The target is a PF14213 domain protein from Fusobacterium, and the sequence used here may be just one domain of it.

Target sequence: MIYEIAKQYTKSPGIRTGKFSGEDFREKVLKNLISQLKEDEVLTINLDGGFGYSSSFLEEAFGGLVREYNYDKRELLQKLEFISNEEKGLPEDIRNYIKQANYKKSYEVL

The starting design was a helical minibinder of 90 residues.

Starting sequence: SEEAADAKVDTPAQRAALVDLAFALMNRLLARKRAGEPVSDAEFERGVRISRFVARIERRGVGKEESEGERRSLEQFALTLRQMAEELSQ

Here is the predicted structure of the unmutated complex.
């Protein structure tokens, strides 16, 4: 399963919240695509073709999966692949946002 | 001076604002290109490279892994982006 951000979402992702934001991308795109993955299926995200990605966009979109939905970090890292020929360090930045995210506290889950 | 202030890239907030500026300018250039206005491929591609560089440095964070050359480039790009914003507003 492949999703191309610059073609299917935006060339200029916003900040943490708002239009075309990290929160928006997580809620409208990532959550839905990840829920559709079969047991051994991978979601490949193509990061090429845009104007760049801010830390607030990426952390909210990907770290937010852990923080807001308690996705297991190890499983999430196994289910996500990245194409980033134009910015070779970008996939590792995203993986670090996932690794560094805090799980949702129990009172917030209720 | 305002030029010195416009080149400041020392804080996370200044770098985040620079990313916002770069993306806004690229959106304006893209809109002009789609409307058929003359935007050279070389200028557009340079703008994309600047935008990605500024975003990459912002993601890395203000820190000690930054070379003097990278900092100088970021300061120069900040001036360039702000100059482009002035020109496009005319």
């Amino acid at each position: 399963m492949i999703y191309e951000i610059a073609k299917q979402y935006t060339k200029s992702p916003g900040i943490r919240t708002g239009k075309f934001s990290g929160e928006d991308f997580r809620e409208k795109v990532l959550k839905n695509l990840i829920s559709q993955l079969k047991e051994d299926e991978v979601l490949t995200i193509n990061l090429d073709g845009g104007f760049g990605y801010s830390s607030s966009f990426l952390e909210e979109a990907f770290g937010g999966l852990v923080r807001e939905y308690n996705y297991d970090k190890r499983e999430l890292l196994q289910k996500l692949e990245f194409i980033s020929n134009e910015e070779k360090g970008l996939p590792e930045d995203i993986r670090n946002y996932i690794k560094q995210a805090n799980y949702k506290k129990s009172y917030e889950v209720l | 001076s305002e030029e010195a202030a416009d080149a400041k890239v020392d804080t996370p907030a200044q770098r985040a604002a620079l990313v916002d500026l770069a993306f806004a300018l690229m959106n304006r250039l893209l809109a002009r290109k789609r409307a058929g206005e003359p935007v050279s491929d070389a200028e557009f591609e340079r703008g994309v490279r600047i935008s990605r560089f500024v975003a990459r440095i912002e993601r890395r964070g203000v820190g000690k892994e930054e070379s003097e050359g990278e900092r100088r480039s970021l300061e120069q790009f900040a001036l360039t982006l702000r100059q482009m914003a002035e020109e496009l507003s005319q």

The site on the target is built largely from loops: S12 to I15, G50 to S54, and E86 to K88. Helices add S55, S56, L58, G89, L90, D93 and Y97. It offers an aromatic side chain at F51, several serines and glycines, and an acidic patch formed by E86, E87 and D93. At the start, the binder met it with helices 2 and 3.

All structures and outcomes here were computed, and none was confirmed by experiment. Each variant was made from the best design so far, called the template, and compared with it.

## Variant 1: position 32

The first swap was R to M at position 32, in the binder's helix 2. The arginine had no lasting contact with the target.

With methionine in place, the target was predicted to be engaged about as well as by the template. M32 made no lasting contact either, which probably explains why losing the charge mattered so little. The template was unchanged.

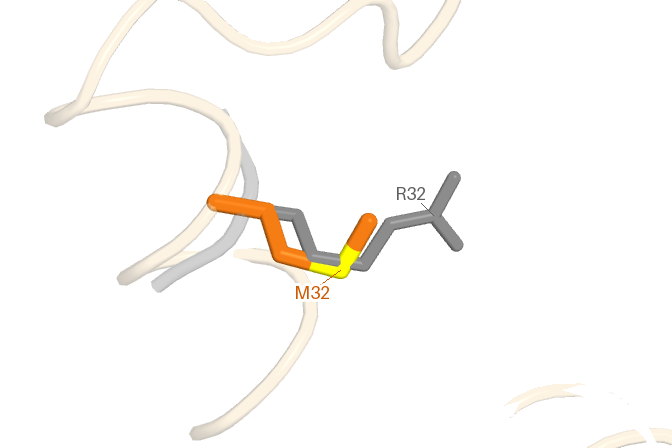
R to M at position 32, with no target residue near enough to draw; close-ups show the old side chain in gray, the new one in orange and target residues in blue. Throughout, dashed lines are the polar contacts of just the one model drawn; the text goes by what most predictions agree on, which may be fewer bonds.

## Variant 2: position 51

This variant changed S to V at position 51, in helix 3. The binder's serine lay against the target's F51 and hydrogen-bonded to its backbone.

Predicted affinity turned out far lower, and the swap was dropped. V51 still touched F51, but the hydrogen bond was gone. So were the backbone bond from the binder's R52 to F51, the contact of its A55 with the target's G52, and that of its F23 with the target's S12. Valine has no hydroxyl to offer, and its branched shape may also have crowded the loop.

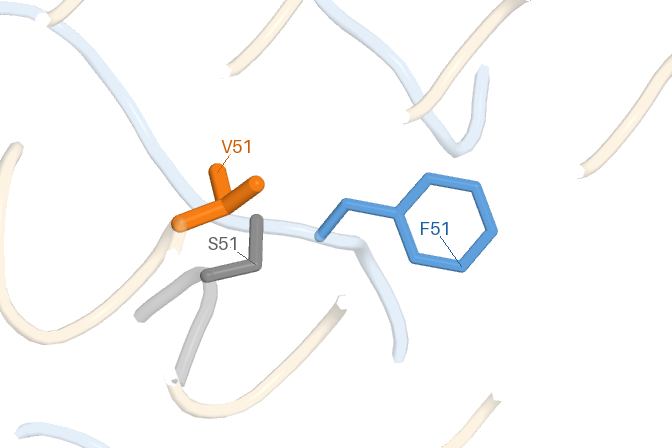
S to V at position 51, beside the target's F51.

## Variant 3: position 76

Next came Q to R at position 76, in helix 4, where the glutamine had no regular partner on the target.

Modelled binding stayed about where it was. The arginine found no partner either, so the added positive charge apparently had nothing to act on. It was not kept.

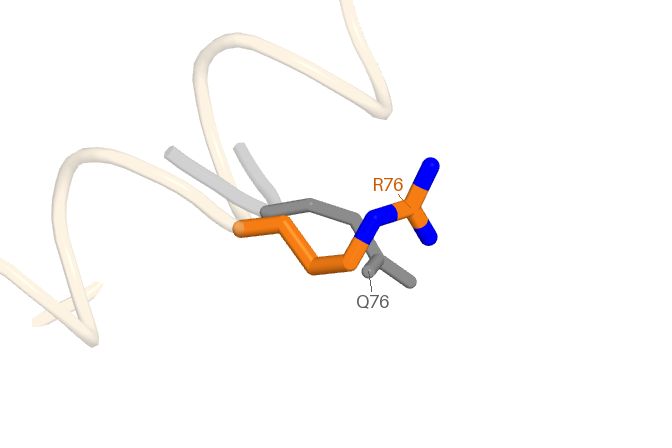
Q to R at position 76, with no target residue within drawing range.

## Variant 4: position 33

Here the swap was K to H at position 33, in helix 2. The lysine did not consistently touch the target.

The variant's predicted grip was looser than before, so the lysine stayed. H33 made no consistent contact either, and the contacts leave this loss unexplained.

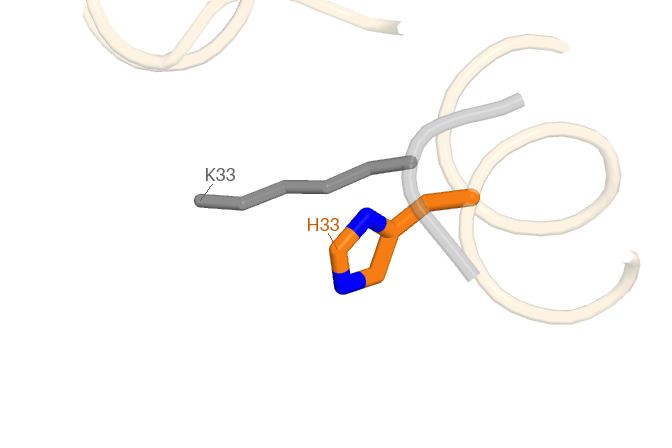
K to H at position 33, with no target residue close enough to show.

## Variant 5: positions 44 and 58

Two swaps came together in helix 3: F to W at position 44 and E to K at position 58. The binder's F44 rested on the target's F51, while its E58 hydrogen-bonded to both the side chain and the backbone of the target's S55.

With both in place, the target was predicted to be engaged far worse than by the template, and no reliable bound arrangement emerged. Tryptophan may have been too bulky beside F51, and lysine cannot accept hydrogen bonds as glutamate does. Either could have been responsible, and neither was kept.

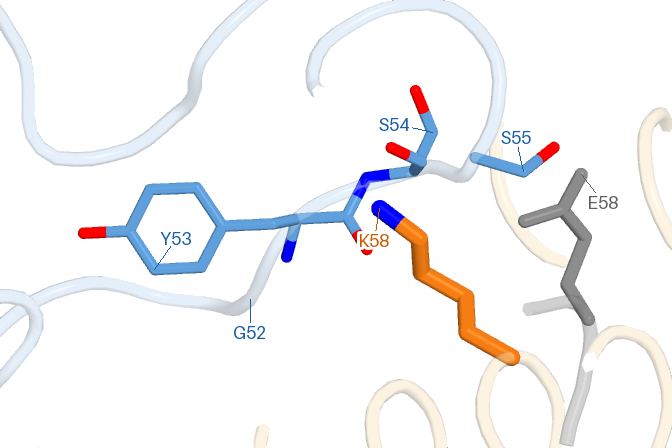
E to K at position 58, overlaid on the template's pose near the target's G52, Y53, S54 and S55.

## Variant 6: positions 55 and 59

This variant paired A to K at position 55 with R to M at position 59, both in helix 3. The binder's A55 sat against the target's G52. Its R59 formed salt bridges with the target's E87 and D93, hydrogen-bonded to the backbone of Y53, and lay against Y53, S54, S55 and L90.

Computed affinity came out far lower, with the binder's placement left uncertain. Methionine cannot form those salt bridges, and lysine may not fit where alanine approached the loop so closely. The two effects could not be separated, and both swaps were discarded.

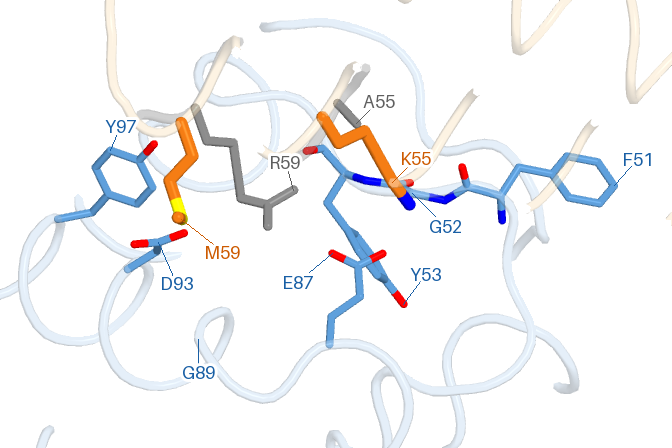
A to K at position 55 and R to M at position 59, overlaid on the template's pose near target residues including G52, Y53, E87 and D93.

## Variant 7: positions 20 and 27

Helix 2 received D to E at position 20 and N to D at position 27. The binder's D20 only grazed the target's I15, and its N27 hydrogen-bonded to the target's S12.

Predicted binding got better. E20 now rested against I15 and D27 kept the bond to S12, though the binder's R52 stopped leaning on the target's F51. Glutamate's extra reach may have helped, as may a charged acceptor for the serine hydroxyl, but neither swap was tested alone. Both went into the new template.

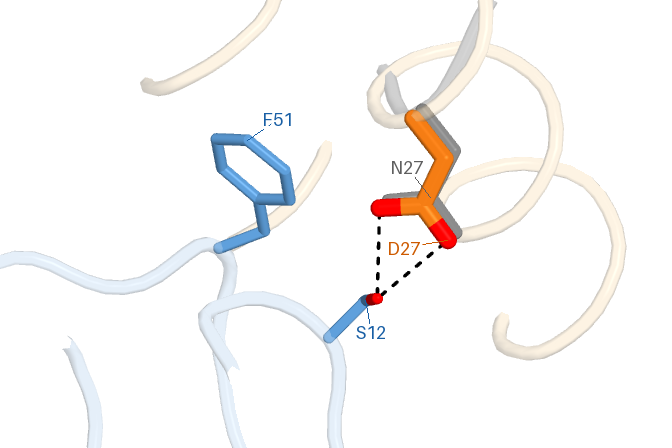
N to D at position 27, with the target's S12 and F51.

## Variant 8: position 21

The next swap was L to E at position 21, also in helix 2. The leucine had no persistent contact with the target.

This variant's modelled grip was tighter than before, and it became the template. E21 had no persistent contact either, but the binder shifted on the target. In helix 4, its E75 now touched the target's I15 and hydrogen-bonded to S56, and in helix 3, R52 regained its contact with the target's F51. Meanwhile, the binder's E20 left I15, and its F23 left S12 and P13. The benefit seems to have been indirect, through a pose that drew on helix 4 more and helix 2 less.

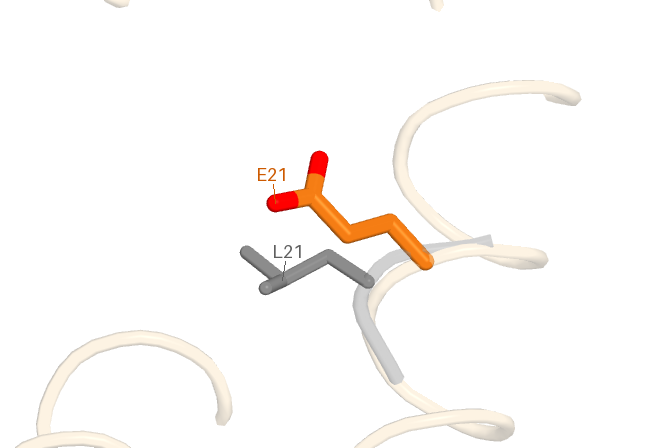
L to E at position 21, with the old binder overlaid on the new pose and no target residue near enough to draw.

## Variant 9: positions 46 and 51

This variant combined R to A at position 46 with S to V at position 51, both in helix 3. The binder's R46 had no stable contact with the target, while its S51 still hydrogen-bonded to the backbone of the target's F51.

With this pair in place, the target was predicted to be engaged far worse, and the binder had no well-defined position. The missing hydroxyl was the natural suspect after variant 2, although this variant could not clear the alanine. Both swaps were set aside.

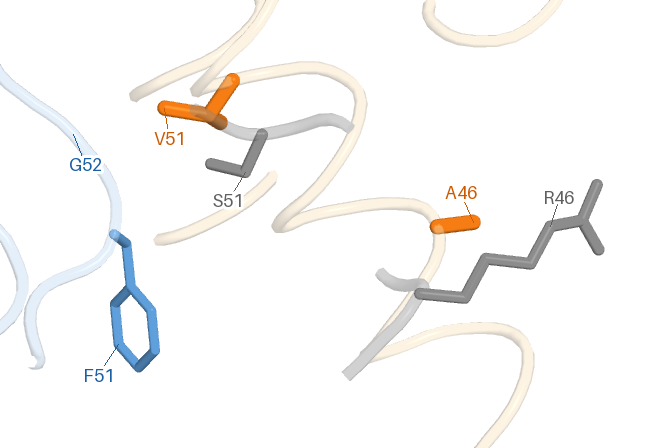
R to A at position 46 and S to V at position 51, with the target's F51 and G52.

## Variant 10: position 51

S to V at position 51 was then made alone on the same template, again replacing the serine bonded to the target's F51 backbone.

Predicted affinity turned out far lower, again without a trustworthy pose. Valine was therefore enough to cause a large loss without the swap at position 46. The likely need here is a small side chain that can hydrogen-bond to the loop, and the serine stayed.

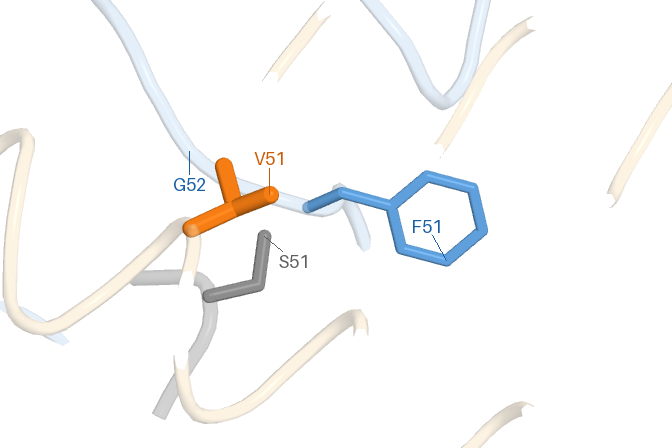
S to V at position 51, next to the target's F51 and G52.

## Variant 11: position 75

Here the swap was E to Q at position 75, in helix 4. The glutamate touched the target's I15 and hydrogen-bonded to its S56.

Computed binding got worse, and the swap was not kept. Q75 held neither contact, and the binder's R82 also lost touch with the target's P13. Glutamine is nearly the same size as glutamate, which points to the charge: a carboxylate is generally a stronger acceptor for a serine hydroxyl than an amide is.

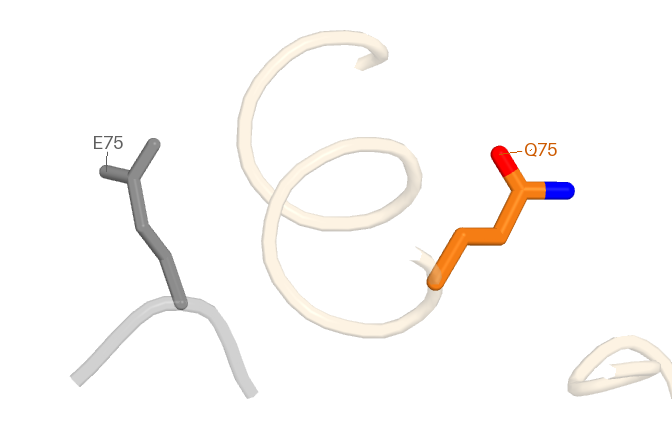
E to Q at position 75, with the old binder overlaid on the new pose and no target residue within drawing range.

## Variant 12: position 65

This variant changed E to F at position 65, in the loop between helices 3 and 4. The glutamate made no sustained contact with the target.

The predicted grip was tighter than before, making this the new template. F65 made no sustained contact itself. However, the binder's R52 regained its backbone hydrogen bond with the target's F51, and its R56 formed a salt bridge with the target's E87. The swap may have altered how the loop positions helix 3, though the contacts do not show how.

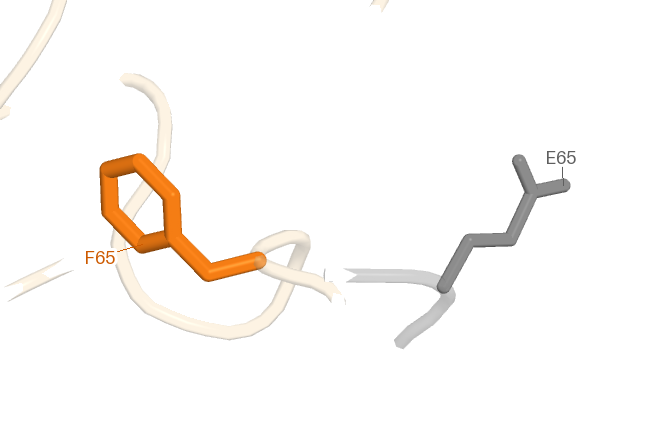
E to F at position 65, with the old binder overlaid on the new pose and no target residue close enough to show.

## Variant 13: position 59

Next was R to E at position 59, in helix 3. The arginine formed salt bridges with the target's E87 and D93, bonded to the Y53 backbone, and lay against S54, S55 and L90.

With glutamate in place, the target was predicted to be engaged far worse than by the template, and no dependable pose was found. An acid facing the target's acids would probably be repelled, and it cannot donate the backbone hydrogen bond. This also fits variant 6, which removed the same positive charge. The arginine stayed.

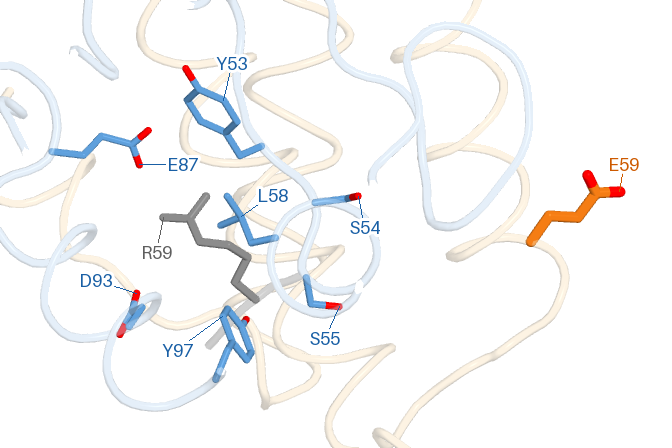
R to E at position 59, overlaid on the template's pose near target residues including Y53, S55, E87 and D93.

## Variant 14: position 58

This swap was E to T at position 58, in helix 3. The glutamate lay against the target's S55 and hydrogen-bonded to its side chain and backbone.

Modelled affinity was essentially unchanged, so the template stood. T58 kept the bond to the S55 backbone and touched the target's S54. The binder's A55 gained contact with the target's Y53, and its E75 traded packing on I15 and S54 for new hydrogen bonds to S54 and the S56 backbone. The salt bridge from the binder's R56 to E87 was lost. A hydroxyl could apparently stand in for the carboxylate, with some rearrangement nearby.

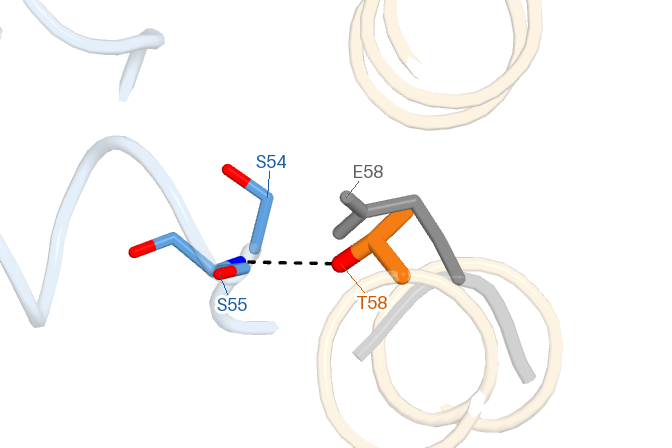
E to T at position 58, with the target's S54 and S55.

## Variant 15: position 58

The same glutamate, bonded to the target's S55, was replaced again, this time by E to L at position 58.

Predicted binding got far worse, and the swap was dropped. The leucine did not stay in contact with the target. The binder's R52 also lost its backbone bond with the target's F51, and its R56 lost the salt bridge to E87. Read alongside threonine, and the lysine of variant 5, this suggests that the position needs an oxygen able to hydrogen-bond to S55, with negative charge optional.

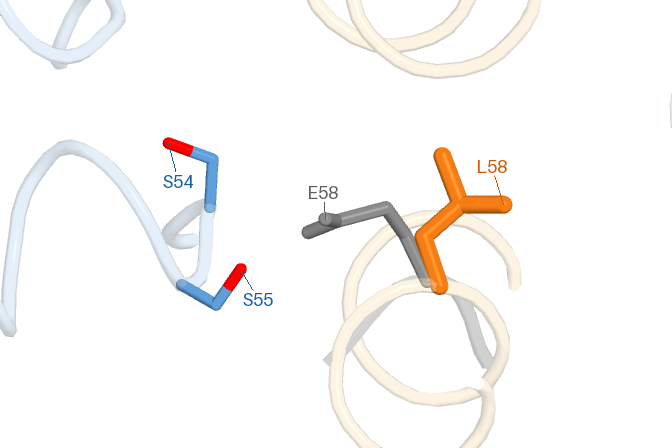
E to L at position 58, with the target's S54 and S55.

## Variant 16: position 52

Here the swap was R to G at position 52, in helix 3. The arginine formed a salt bridge with the target's E86, hydrogen-bonded to the G50 backbone, and lay against F51, E86 and E87. Its own backbone bonded to that of F51.

The variant's computed grip was far looser than before, with no convincing bound pose, and the arginine was retained. Glycine removes the side chain that linked the F51 loop to the acidic patch. It also tends to destabilize helices, so both effects may have contributed.

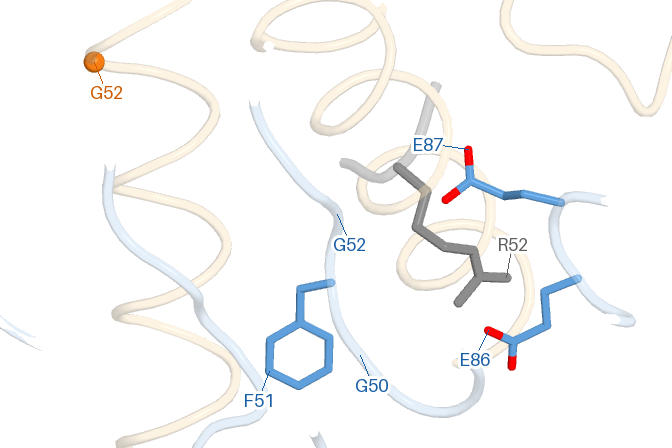
R to G at position 52, overlaid on the template's pose near the target's G50, F51, G52, E86 and E87.

## Variant 17: position 75

This variant changed E to D at position 75, in helix 4. The glutamate touched the target's I15 and S54 and hydrogen-bonded to S56.

With aspartate in place, the target was predicted to be engaged about as well as by the template, which was kept. D75 still touched I15 and hydrogen-bonded to both S54 and S56. The binder's L79 gained contact with I15, while its R56 lost the salt bridge to E87. Since the shorter acid was tolerated and glutamine was not, charge seems to matter more here than length.

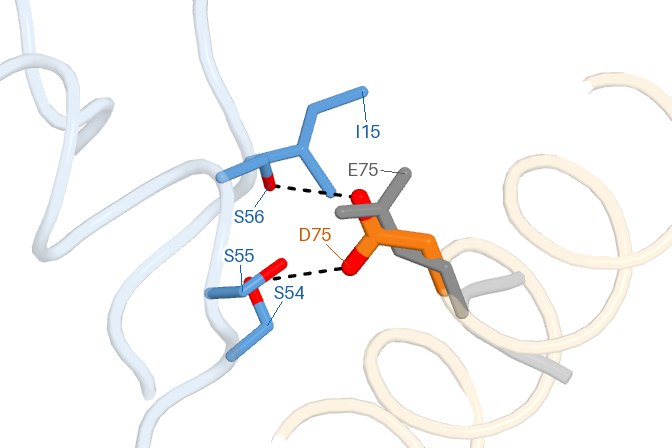
E to D at position 75, with the target's I15, S54, S55 and S56.

## Variant 18: positions 73 and 82

Helix 4 received S to Y at position 73 and R to Q at position 82. The binder's S73 had no regular target contact. Its R82 lay against the target's S12, P13, F51 and G52, hydrogen-bonded to the backbones of P13, G14 and G52, and bonded to S12 through its own backbone.

Predicted affinity turned out far lower, and neither swap was kept. The pose shifted, with Y73 finding no partner and Q82 holding only a hydrogen bond to S12. New contacts formed from the binder's E58, R72 and E75 to the target's S54, I15 and G14, respectively. Lost were the binder's R52 backbone bond to F51, its R56 salt bridge to E87 and its E75 packing on S54. Glutamine probably could not bridge the loops as the longer arginine did, though the tyrosine may share responsibility.

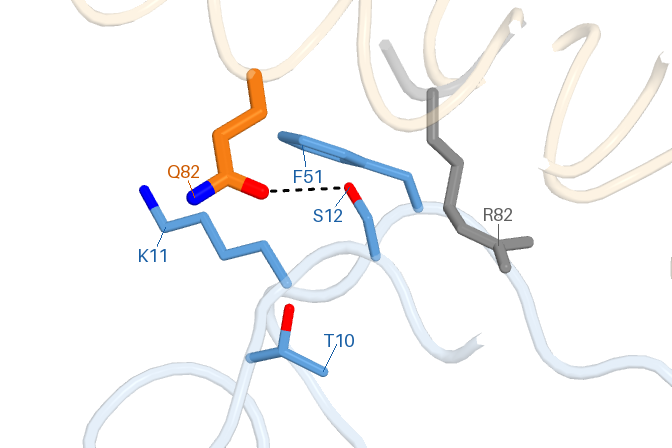
R to Q at position 82, with the old binder overlaid on the new pose near the target's T10, K11, S12 and F51.

## The best design and what the target wants

The best design was variant 12, which carried D to E at position 20, L to E at position 21, N to D at position 27 and E to F at position 65. It was predicted to bind far better than the start, with a confidently modelled interface. None of the swapped residues made a lasting target contact in that model, where helices 3 and 4 did nearly all the work.

Final sequence: SEEAADAKVDTPAQRAALVEEAFALMDRLLARKRAGEPVSDAEFERGVRISRFVARIERRGVGKFESEGERRSLEQFALTLRQMAEELSQ

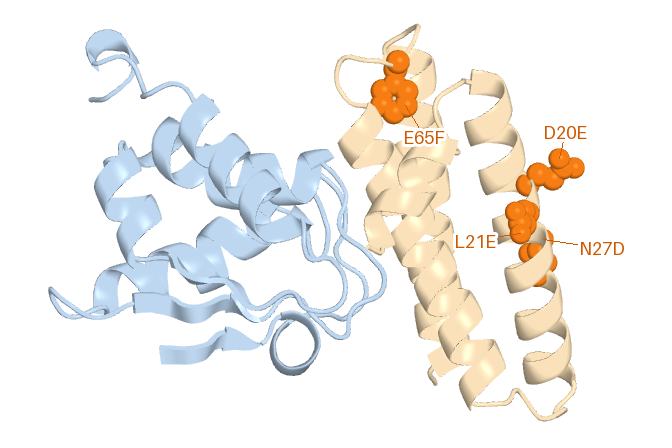
The final complex, with the target in pale blue, the binder in pale orange and the side chains that differ from the start as orange spheres.

The predictions favor a binder that combines packing around the target's F51 with hydrogen bonds to the exposed loop backbone. The binder's F44, V48 and A85 supplied nonpolar contact with F51, and its A55 fitted against the target's G52, although none of these was changed alone. At binder position 51, serine was strongly preferred to valine, probably for its small size and its bond to the backbone.

They also favor arginines at binder positions 52 and 59, facing the target's acidic E86, E87 and D93. Arginine at position 82 looks valuable for reaching the backbones of the target's P13, G14 and G52, though that evidence came from a paired swap. Along the target's S54 to S56 stretch, the preference is for hydrogen-bond acceptors: glutamate or threonine at binder position 58, and glutamate or aspartate at position 75.

The swaps to avoid, by these predictions, are nonpolar side chains at binder positions 51 and 58, glycine at 52, an acid at 59 and a neutral amide at 75. Positions outside the interface deserve attention too, since swaps at 21 and 65 improved predicted binding, one at 33 weakened it, and those at 32 and 76 made little difference.